The surface covered by the binder was a patch of helix and adjoining loop on a cytochrome c7-like domain-containing protein from an Acidobacteriota bacterium. The binder was a nanobody of 115 residues, numbered here sequentially along the chain rather than by an antibody scheme. All structures and binding effects described below were predicted by computation, and none should be taken as an experimental result.

Target sequence: MHLPQAWTFAPLCISLAGLLFAQACARRDVAQPIAFPHRVHAEKKIRCTFCHAGAERNSQATLPSVTLCMSCHSVVKADAPEIVKVKSYLDSKTEIPWRRIYRLDPEAEVFFNHHRHAAAAVPCATCHGDVASRDVLVREVNLEMGFCVRCHRAAQAKFRDARLASDCATCHR

Starting nanobody sequence: EVQLVESGGGLVQTGDSLRLSCAASGSISSINSMAWFRQAPGKQRELVARVINDDFTIYADFAKVRFTISRDTAKQTVYLQMSSLRPEDTAVYYCAVTEGRPEYWGQGTQVTVSS

A model of the two together, with the target as the first chain:
């Protein structure tokens, strides 16, 4: 009599618990004061620089004011719960306290300039990920020193002097 | 700095049509939106219509049927085609442009609709 080898599935619950725990540890959600879906605004073909006006002109890409939000939302979905919250910031003359998802460590002493990267036609998604498809933003790209240096070395020809692409003073002054 | 030149206002009869124009000039790198506002005597200024970028349009409820906003990006000019005008449309109409911050305003053009 040959006894069939029985495969036991007894560890299935442990494996599922491990997967859920690992998935929870990998989450990078940041709760925002307003649930702002970039996807919906991108589907309307609203340019990034309509809200982030500093990205083409300044070193900082700036955040939109509540006044800018209400320039449309005074007549578009004005009674939606999230728009009522945006209006409350306008009425109280306060700005939305957005949590910053992308920020360089101030101790790194890096002087970043959005204007120069915009002028070089670097896509926003290269540094920020696929923001246009997101309902909730997370940090999708690790902007460590190696990220910058790798891109600068590949783009040496865009520099006035190719040696400047990875020169310490280019970023750190 | 952006300069705005408005034209096309005037006195018209009930049921007439009128086309307002506003040309933007000066230090213009990227105009993100152009809009028309109006202010009747004793009332607050109110949005009539806005165009974002080239073709995304927003209208106040009173304007949705009778008014059309459009933009000529090459000329940096915004138009307001107003049809079936009524005495309650009598107001000063202001052009506004947004290039980020701040918002720039024209001096306004008077529209008067007589019965």
């Amino acid at each position: 009599m040959h006894l069939p080898q029985a495969w036991t599935f007894a560890p299935l619950c442990i494996s599922l618990a491990g997967l859920l725990f690992a998935q929870a540890c990998a989450r990078r959600d940041v709760a925002q004061p307003i649930a702002f879906p970039h996807r919906v605004h991108a589907e309307k073909k609203i340019r990034c620089t309509f809200c982030h006006a500093g990205a083409e002109r300044n070193s900082q890409a700036t955040l939109p004011s509540v006044t800018l939000c209400m320039s449309c939302h005074s007549v578009v979905k004005a009674d939606a719960p999230e728009i009522v919250k945006v209006k409350s910031y306008l009425d109280s003359k306060t700005e939305i306290p957005w949590r910053r998802i992308y920020r360089l460590d101030p101790e790194a002493e890096v002087f970043f300039n959005h204007h120069r990267h915009a002028a070089a036609a670097v896509p926003c998604a290269t540094c920020h990920g696929d923001v246009a498809s997101r309902d909730v933003l997370v940090r999708e790209v690790n902007l460590e020193m190696g990220f910058c240096v790798r891109c600068h070395r590949a783009a040496q020809a865009k520099f006035r002097d190719a040696r400047l692409a990875s020169d310490c003073a280019t970023c750190h002054r | 700095e952006v300069q705005l030149v408005e034209s096309g206002g005037g006195l018209v009869q009930t049921g007439d049509s009128l086309r307002l124009s506003c040309a933007a000039s000066g230090s213009i790198s990227s105009i993100n939106s152009m809009a028309w506002f109006r202010q009747a005597p004793g009332k607050q200024r109110e949005l009539v219509a806005r165009v974002i970028n080239d073709d995304f349009t927003i209208y106040a409820d009173f304007a949705k049927v009778r008014f059309t906003i459009s933009r000529d990006t090459a000329k940096q000019t915004v138009y307001l085609q107003m049809s079936s005008l009524r005495p309650e449309d009598t107001a000063v109409y202001y052009c506004a442009v947004t290039e980020g911050r701040p918002e720039y305003w024209g001096q306004g053009t008077q529209v008067t609709v007589s019965s």

A script chose the edits, and each variant was compared with the parent sequence, meaning the best design up to that point. Edits always refer to the nanobody. The starting design, which served as the initial parent, could not be placed reliably on the target.

R50T, in CDR2, was predicted to be deleterious. It exchanged a long, positively charged side chain for a short, neutral one. Neither Arg50 nor Thr50 had dependable contacts, so the decline could not be traced to a lost interaction, and the arginine was retained.

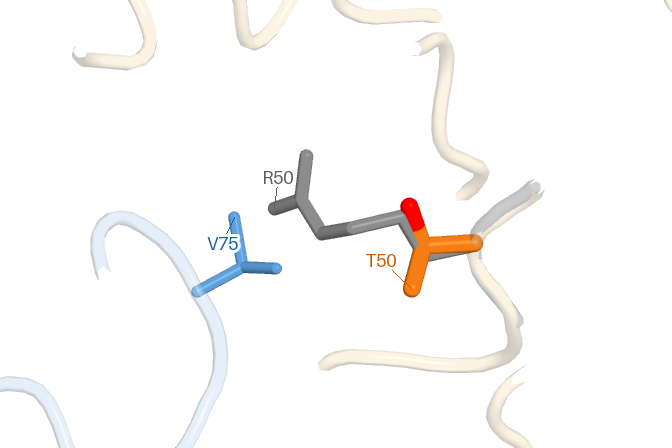
R50T near target Val75, with the old binder laid onto the new pose; in the close-ups the old side chain is gray, the new one orange and target residues blue. These views use one predicted model apiece and draw its polar contacts as dashes; only those that persist from model to model count as bonds in the text.

E99F, in CDR3, was predicted to be neutral. An aromatic ring in place of a carboxylate offered more nonpolar surface, but the nanobody's position was as uncertain afterwards as before. The parent sequence was unchanged.

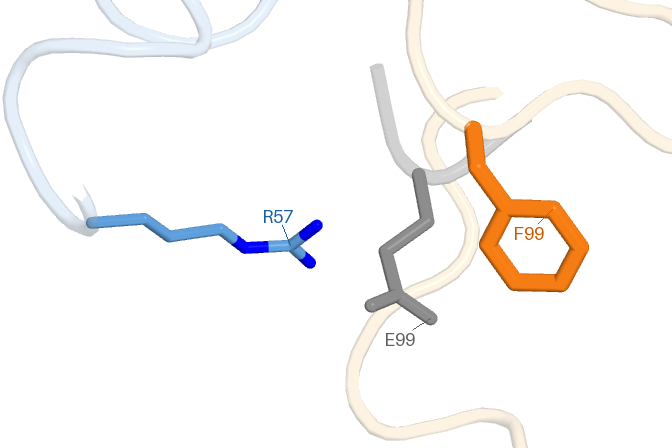
E99F shown with target Arg57.

F56M, in CDR2, was expected to make little difference to affinity. Methionine preserved the hydrophobic character of the position while trading a rigid ring for a flexible chain. Neither residue had an identifiable partner on the target, and the edit was not adopted.

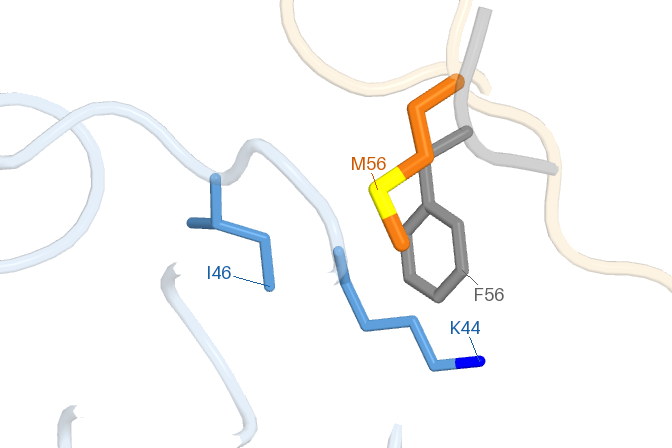
F56M shown with target Lys44 and Ile46.

The combination N32Q+I58L+Y59L was expected neither to help nor to hurt. It lengthened an amide in CDR1, while in CDR2 it shifted an aliphatic branch and removed a phenol ring. No settled binding mode emerged, and all three edits were dropped.

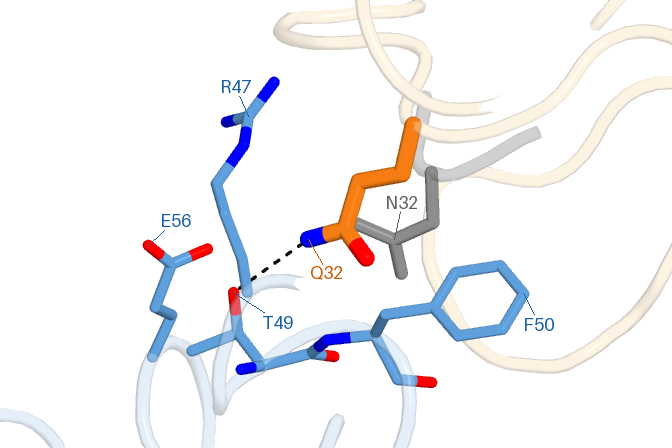
N32Q shown with target Arg47, Thr49, Phe50 and Glu56.

For I58F, in CDR2, the prediction was reduced affinity. Phenylalanine is larger and flatter than isoleucine and may have fitted less well, although the models were too uncertain to establish a clash. Ile58 stayed in the parent sequence.

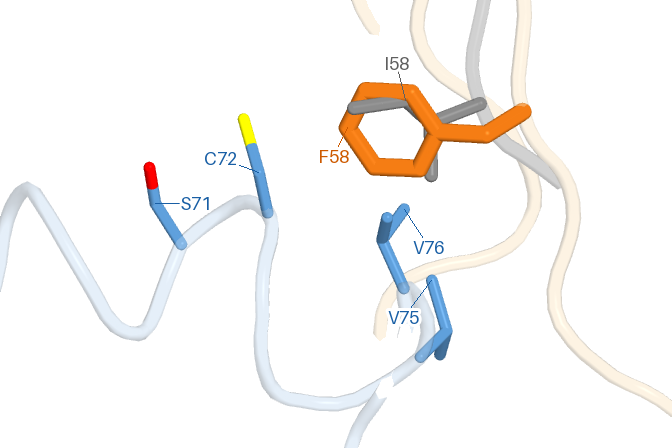
I58F shown with target Ser71, Cys72, Val75 and Val76.

G100M, in CDR3, was predicted to have a neutral effect. Replacing glycine adds a side chain and restricts the backbone, but here it yielded no reproducible placement on the target. The glycine was kept.

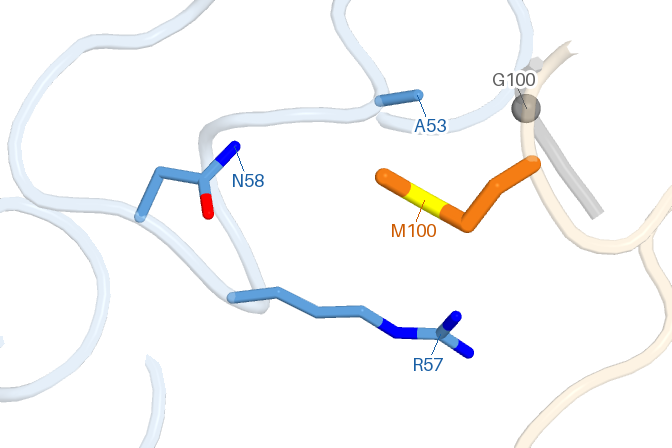
G100M shown with target Ala53, Arg57 and Asn58.

N32L+N53W+F56D was predicted to destabilize the complex. Amides in CDR1 and CDR2 became hydrophobic side chains, and a CDR2 ring became a negative charge. With no trustworthy contacts to compare, the loss could not be assigned to any one edit, and the set was discarded.

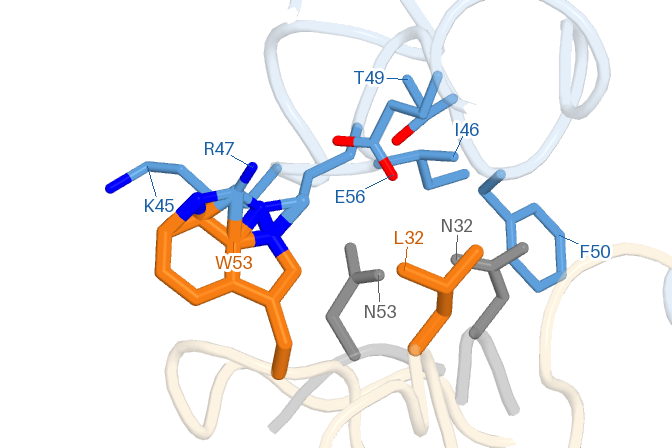
N32L and N53W shown with target Lys45, Ile46, Arg47, Thr49, Phe50 and Glu56.

I52D+F56L+E99V was expected to hurt binding. In CDR2 it put a charge in place of an aliphatic residue and shrank an aromatic one, and in CDR3 it removed a charge. Aspartate is costly to bury where isoleucine would fit, which may have contributed, but the binding mode remained unresolved and the edit was not tested alone. The parent sequence stood.

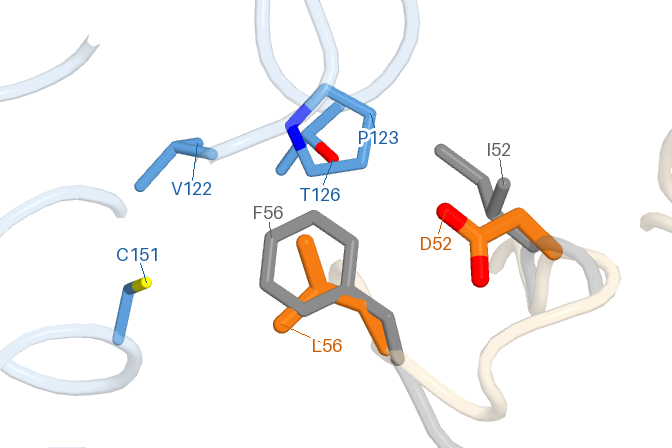
F56L and I52D near target Val122, Pro123, Thr126 and Cys151, with the old binder laid onto the new pose.

With S30N+N53E+E99K, affinity was expected to stay about the same. The variant enlarged a polar CDR1 residue, added a negative charge to CDR2 and reversed a charge in CDR3. This redistribution produced no well-defined interface and was not carried forward.

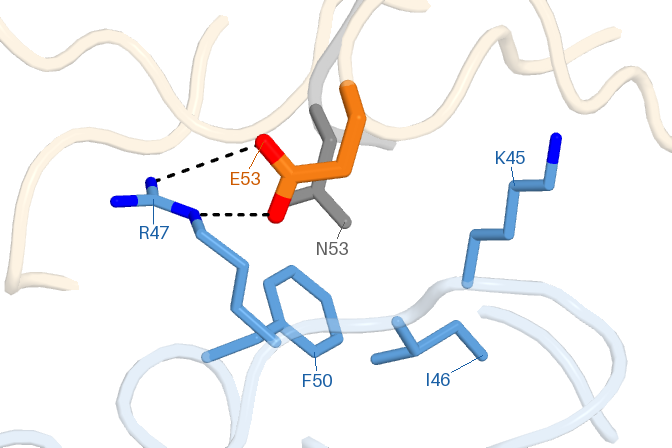
N53E shown with target Lys45, Ile46, Arg47 and Phe50.

S30T+S33F+R50K was predicted to be deleterious. Two CDR1 serines gained bulk, while lysine preserved the charge at CDR2 position 50 without arginine's guanidinium group. Both replacements of Arg50 had thus appeared in poorer variants, though the CDR1 edits could equally have been responsible here. The uncertain models could not decide the matter, and the variant was rejected.

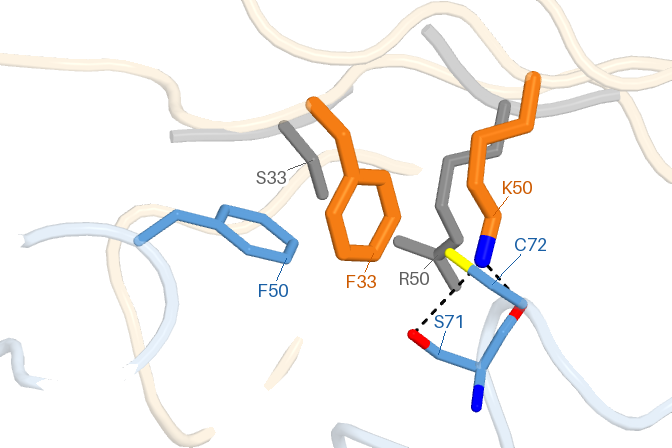
R50K and S33F shown with target Phe50, Ser71 and Cys72.

S30T+S33H+G100S was expected to reduce affinity. It added a methyl group and an imidazole ring to CDR1 and a small polar side chain to CDR3. As in the preceding variant, Ser30 and Ser33 changed together, so their effects could not be separated. There were no reliable contacts to explain the result, and the starting design remained the parent.

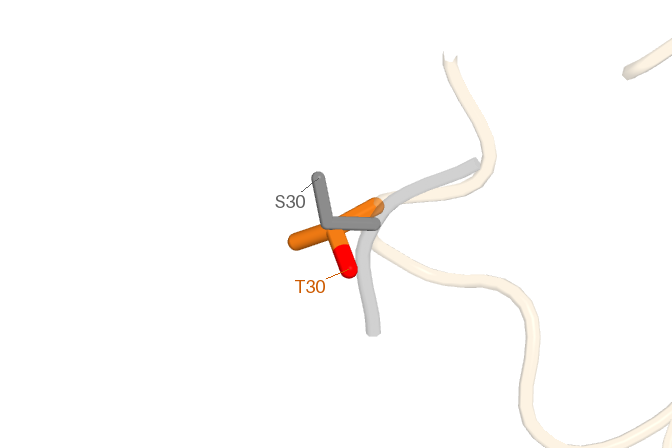
S30T, with the old binder laid onto the new pose and no target residue close enough to be drawn.

I28T+N32P+D54E was predicted to be beneficial. Where the parent had lacked a defined position, this variant settled on the target, with Pro32 of CDR1 resting against target Phe50. Thr28 in CDR1 and Glu54 in CDR2 made no persistent contact. A proline ring pairs well with an aromatic face and also stiffens a loop, either of which might have helped, but the gain could be credited only to the three edits together. This variant became the parent sequence.

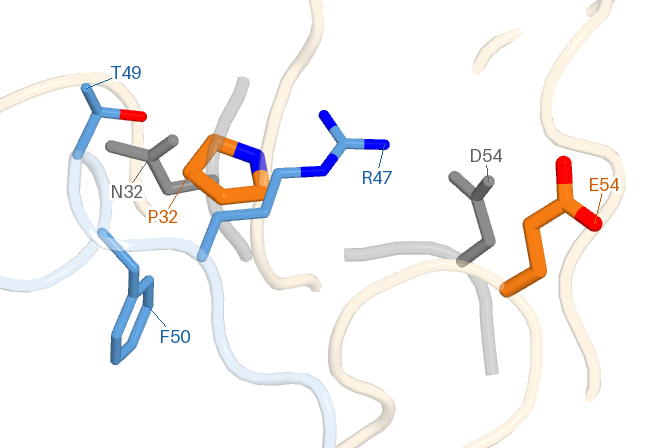
N32P and D54E shown with target Arg47, Thr49 and Phe50.

F56V, in CDR2, was expected to enhance affinity. Phe56 had lain against target Lys44, whereas Val56 lay against the neighbouring Lys45. The methylene groups of lysine offer a nonpolar surface, and a compact, branched residue may have let the loop sit more comfortably beside them. Removing the ring was not necessarily sufficient, since methionine had been neutral and leucine and aspartate had appeared in poorer combinations, albeit all on the starting design. Val56 was carried forward.

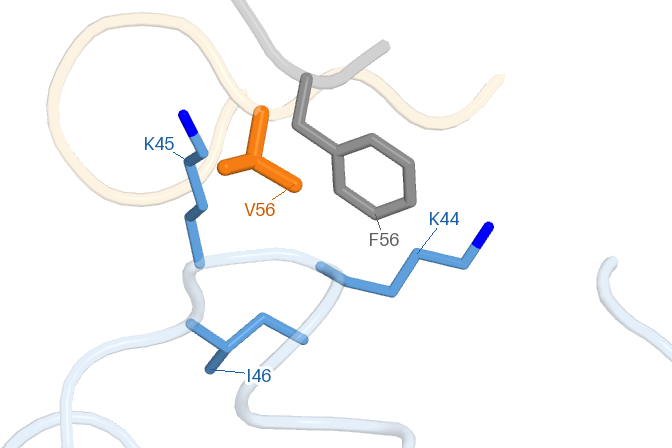
F56V shown with target Lys44, Lys45 and Ile46.

N53Q, in CDR2, was predicted to stabilize the complex greatly. Asn53 had formed a hydrogen bond to the backbone of target Lys45 and leaned on Arg47. Gln53 preserved these interactions, added a hydrogen bond to the Arg47 backbone and made close contact with Ile46. The extra methylene probably gave the amide enough reach to engage the exposed backbone of this loop more fully. Elsewhere, nanobody Arg50 came into contact with target Ser71, while Pro32 left target Phe50, suggesting that the proline contact was dispensable by this stage. The variant became the new parent sequence.

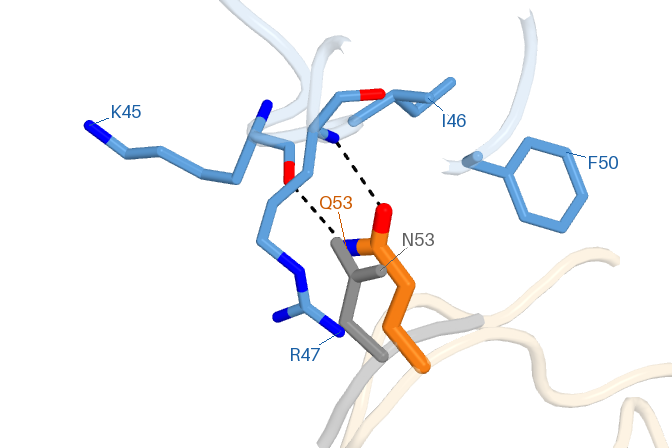
N53Q shown with target Lys45, Ile46, Arg47 and Phe50.

Q53W, at the same CDR2 position, was predicted to be strongly deleterious. Trp53 still touched target Arg47, but the hydrogen bonds to the Lys45 and Arg47 backbone disappeared, as did the contact with Ile46. Nanobody Ile52 also lost its hold on Ile46. CDR1 gained interactions, with Ser29 hydrogen bonding to target Arg57 and both Pro32 and Ser33 meeting Phe50, yet these did not compensate. The bulky indole, unable to donate and accept hydrogen bonds as an amide does, seems to have displaced CDR2 from the target loop. Gln53 was retained.

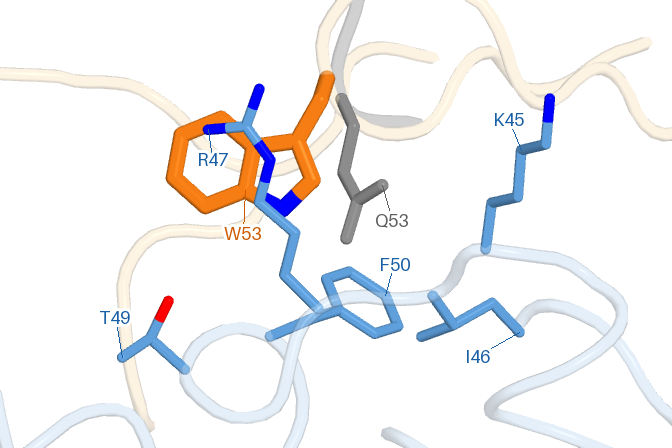
Q53W shown with target Lys45, Ile46, Arg47, Thr49 and Phe50.

The best design overall therefore carried I28T+N32P+N53Q+D54E+F56V. It was predicted to bind far better than the starting design, although confidence in its modelled interface was only moderate.

Final nanobody sequence: EVQLVESGGGLVQTGDSLRLSCAASGSTSSIPSMAWFRQAPGKQRELVARVIQEDVTIYADFAKVRFTISRDTAKQTVYLQMSSLRPEDTAVYYCAVTEGRPEYWGQGTQVTVSS

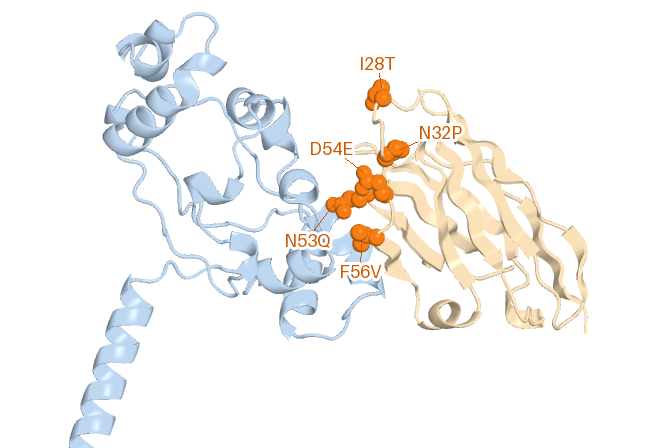
The whole final complex, with the target in pale blue, the binder in pale orange and the side chains that differ from the start as orange spheres.

Taken together, the predictions favored a binder that gripped the target's Lys45–Arg47 loop and the nearby helical surface mainly through CDR2. The clearest preference was for glutamine at nanobody position 53, an amide long enough to hydrogen bond to the backbone of Lys45 and Arg47 while lying along Ile46. Beside it, Ile52 supplied a hydrophobic side chain against target Ile46 and Phe50, and Glu54 formed a salt bridge with Arg47 in the final model, though neither position was varied alone. On the other side of the patch, nanobody Arg50 reached the backbone of target Ser71 with a hydrogen bond, Ile58 contacted Cys72 and Val76, and framework Leu47 met Val75. That region appeared to suit a long hydrogen bond donor accompanied by aliphatic side chains. Valine was preferred to phenylalanine at position 56, although it was not among the principal contacts of the final model.

The predictions argued against tryptophan at position 53, phenylalanine at position 58 and shortening Arg50 to threonine, and more tentatively against a charge at position 52. The CDR3 edits brought no evident benefit on the starting design, and added CDR1 contacts were a poor exchange for the hydrogen bonds between CDR2 and the target backbone.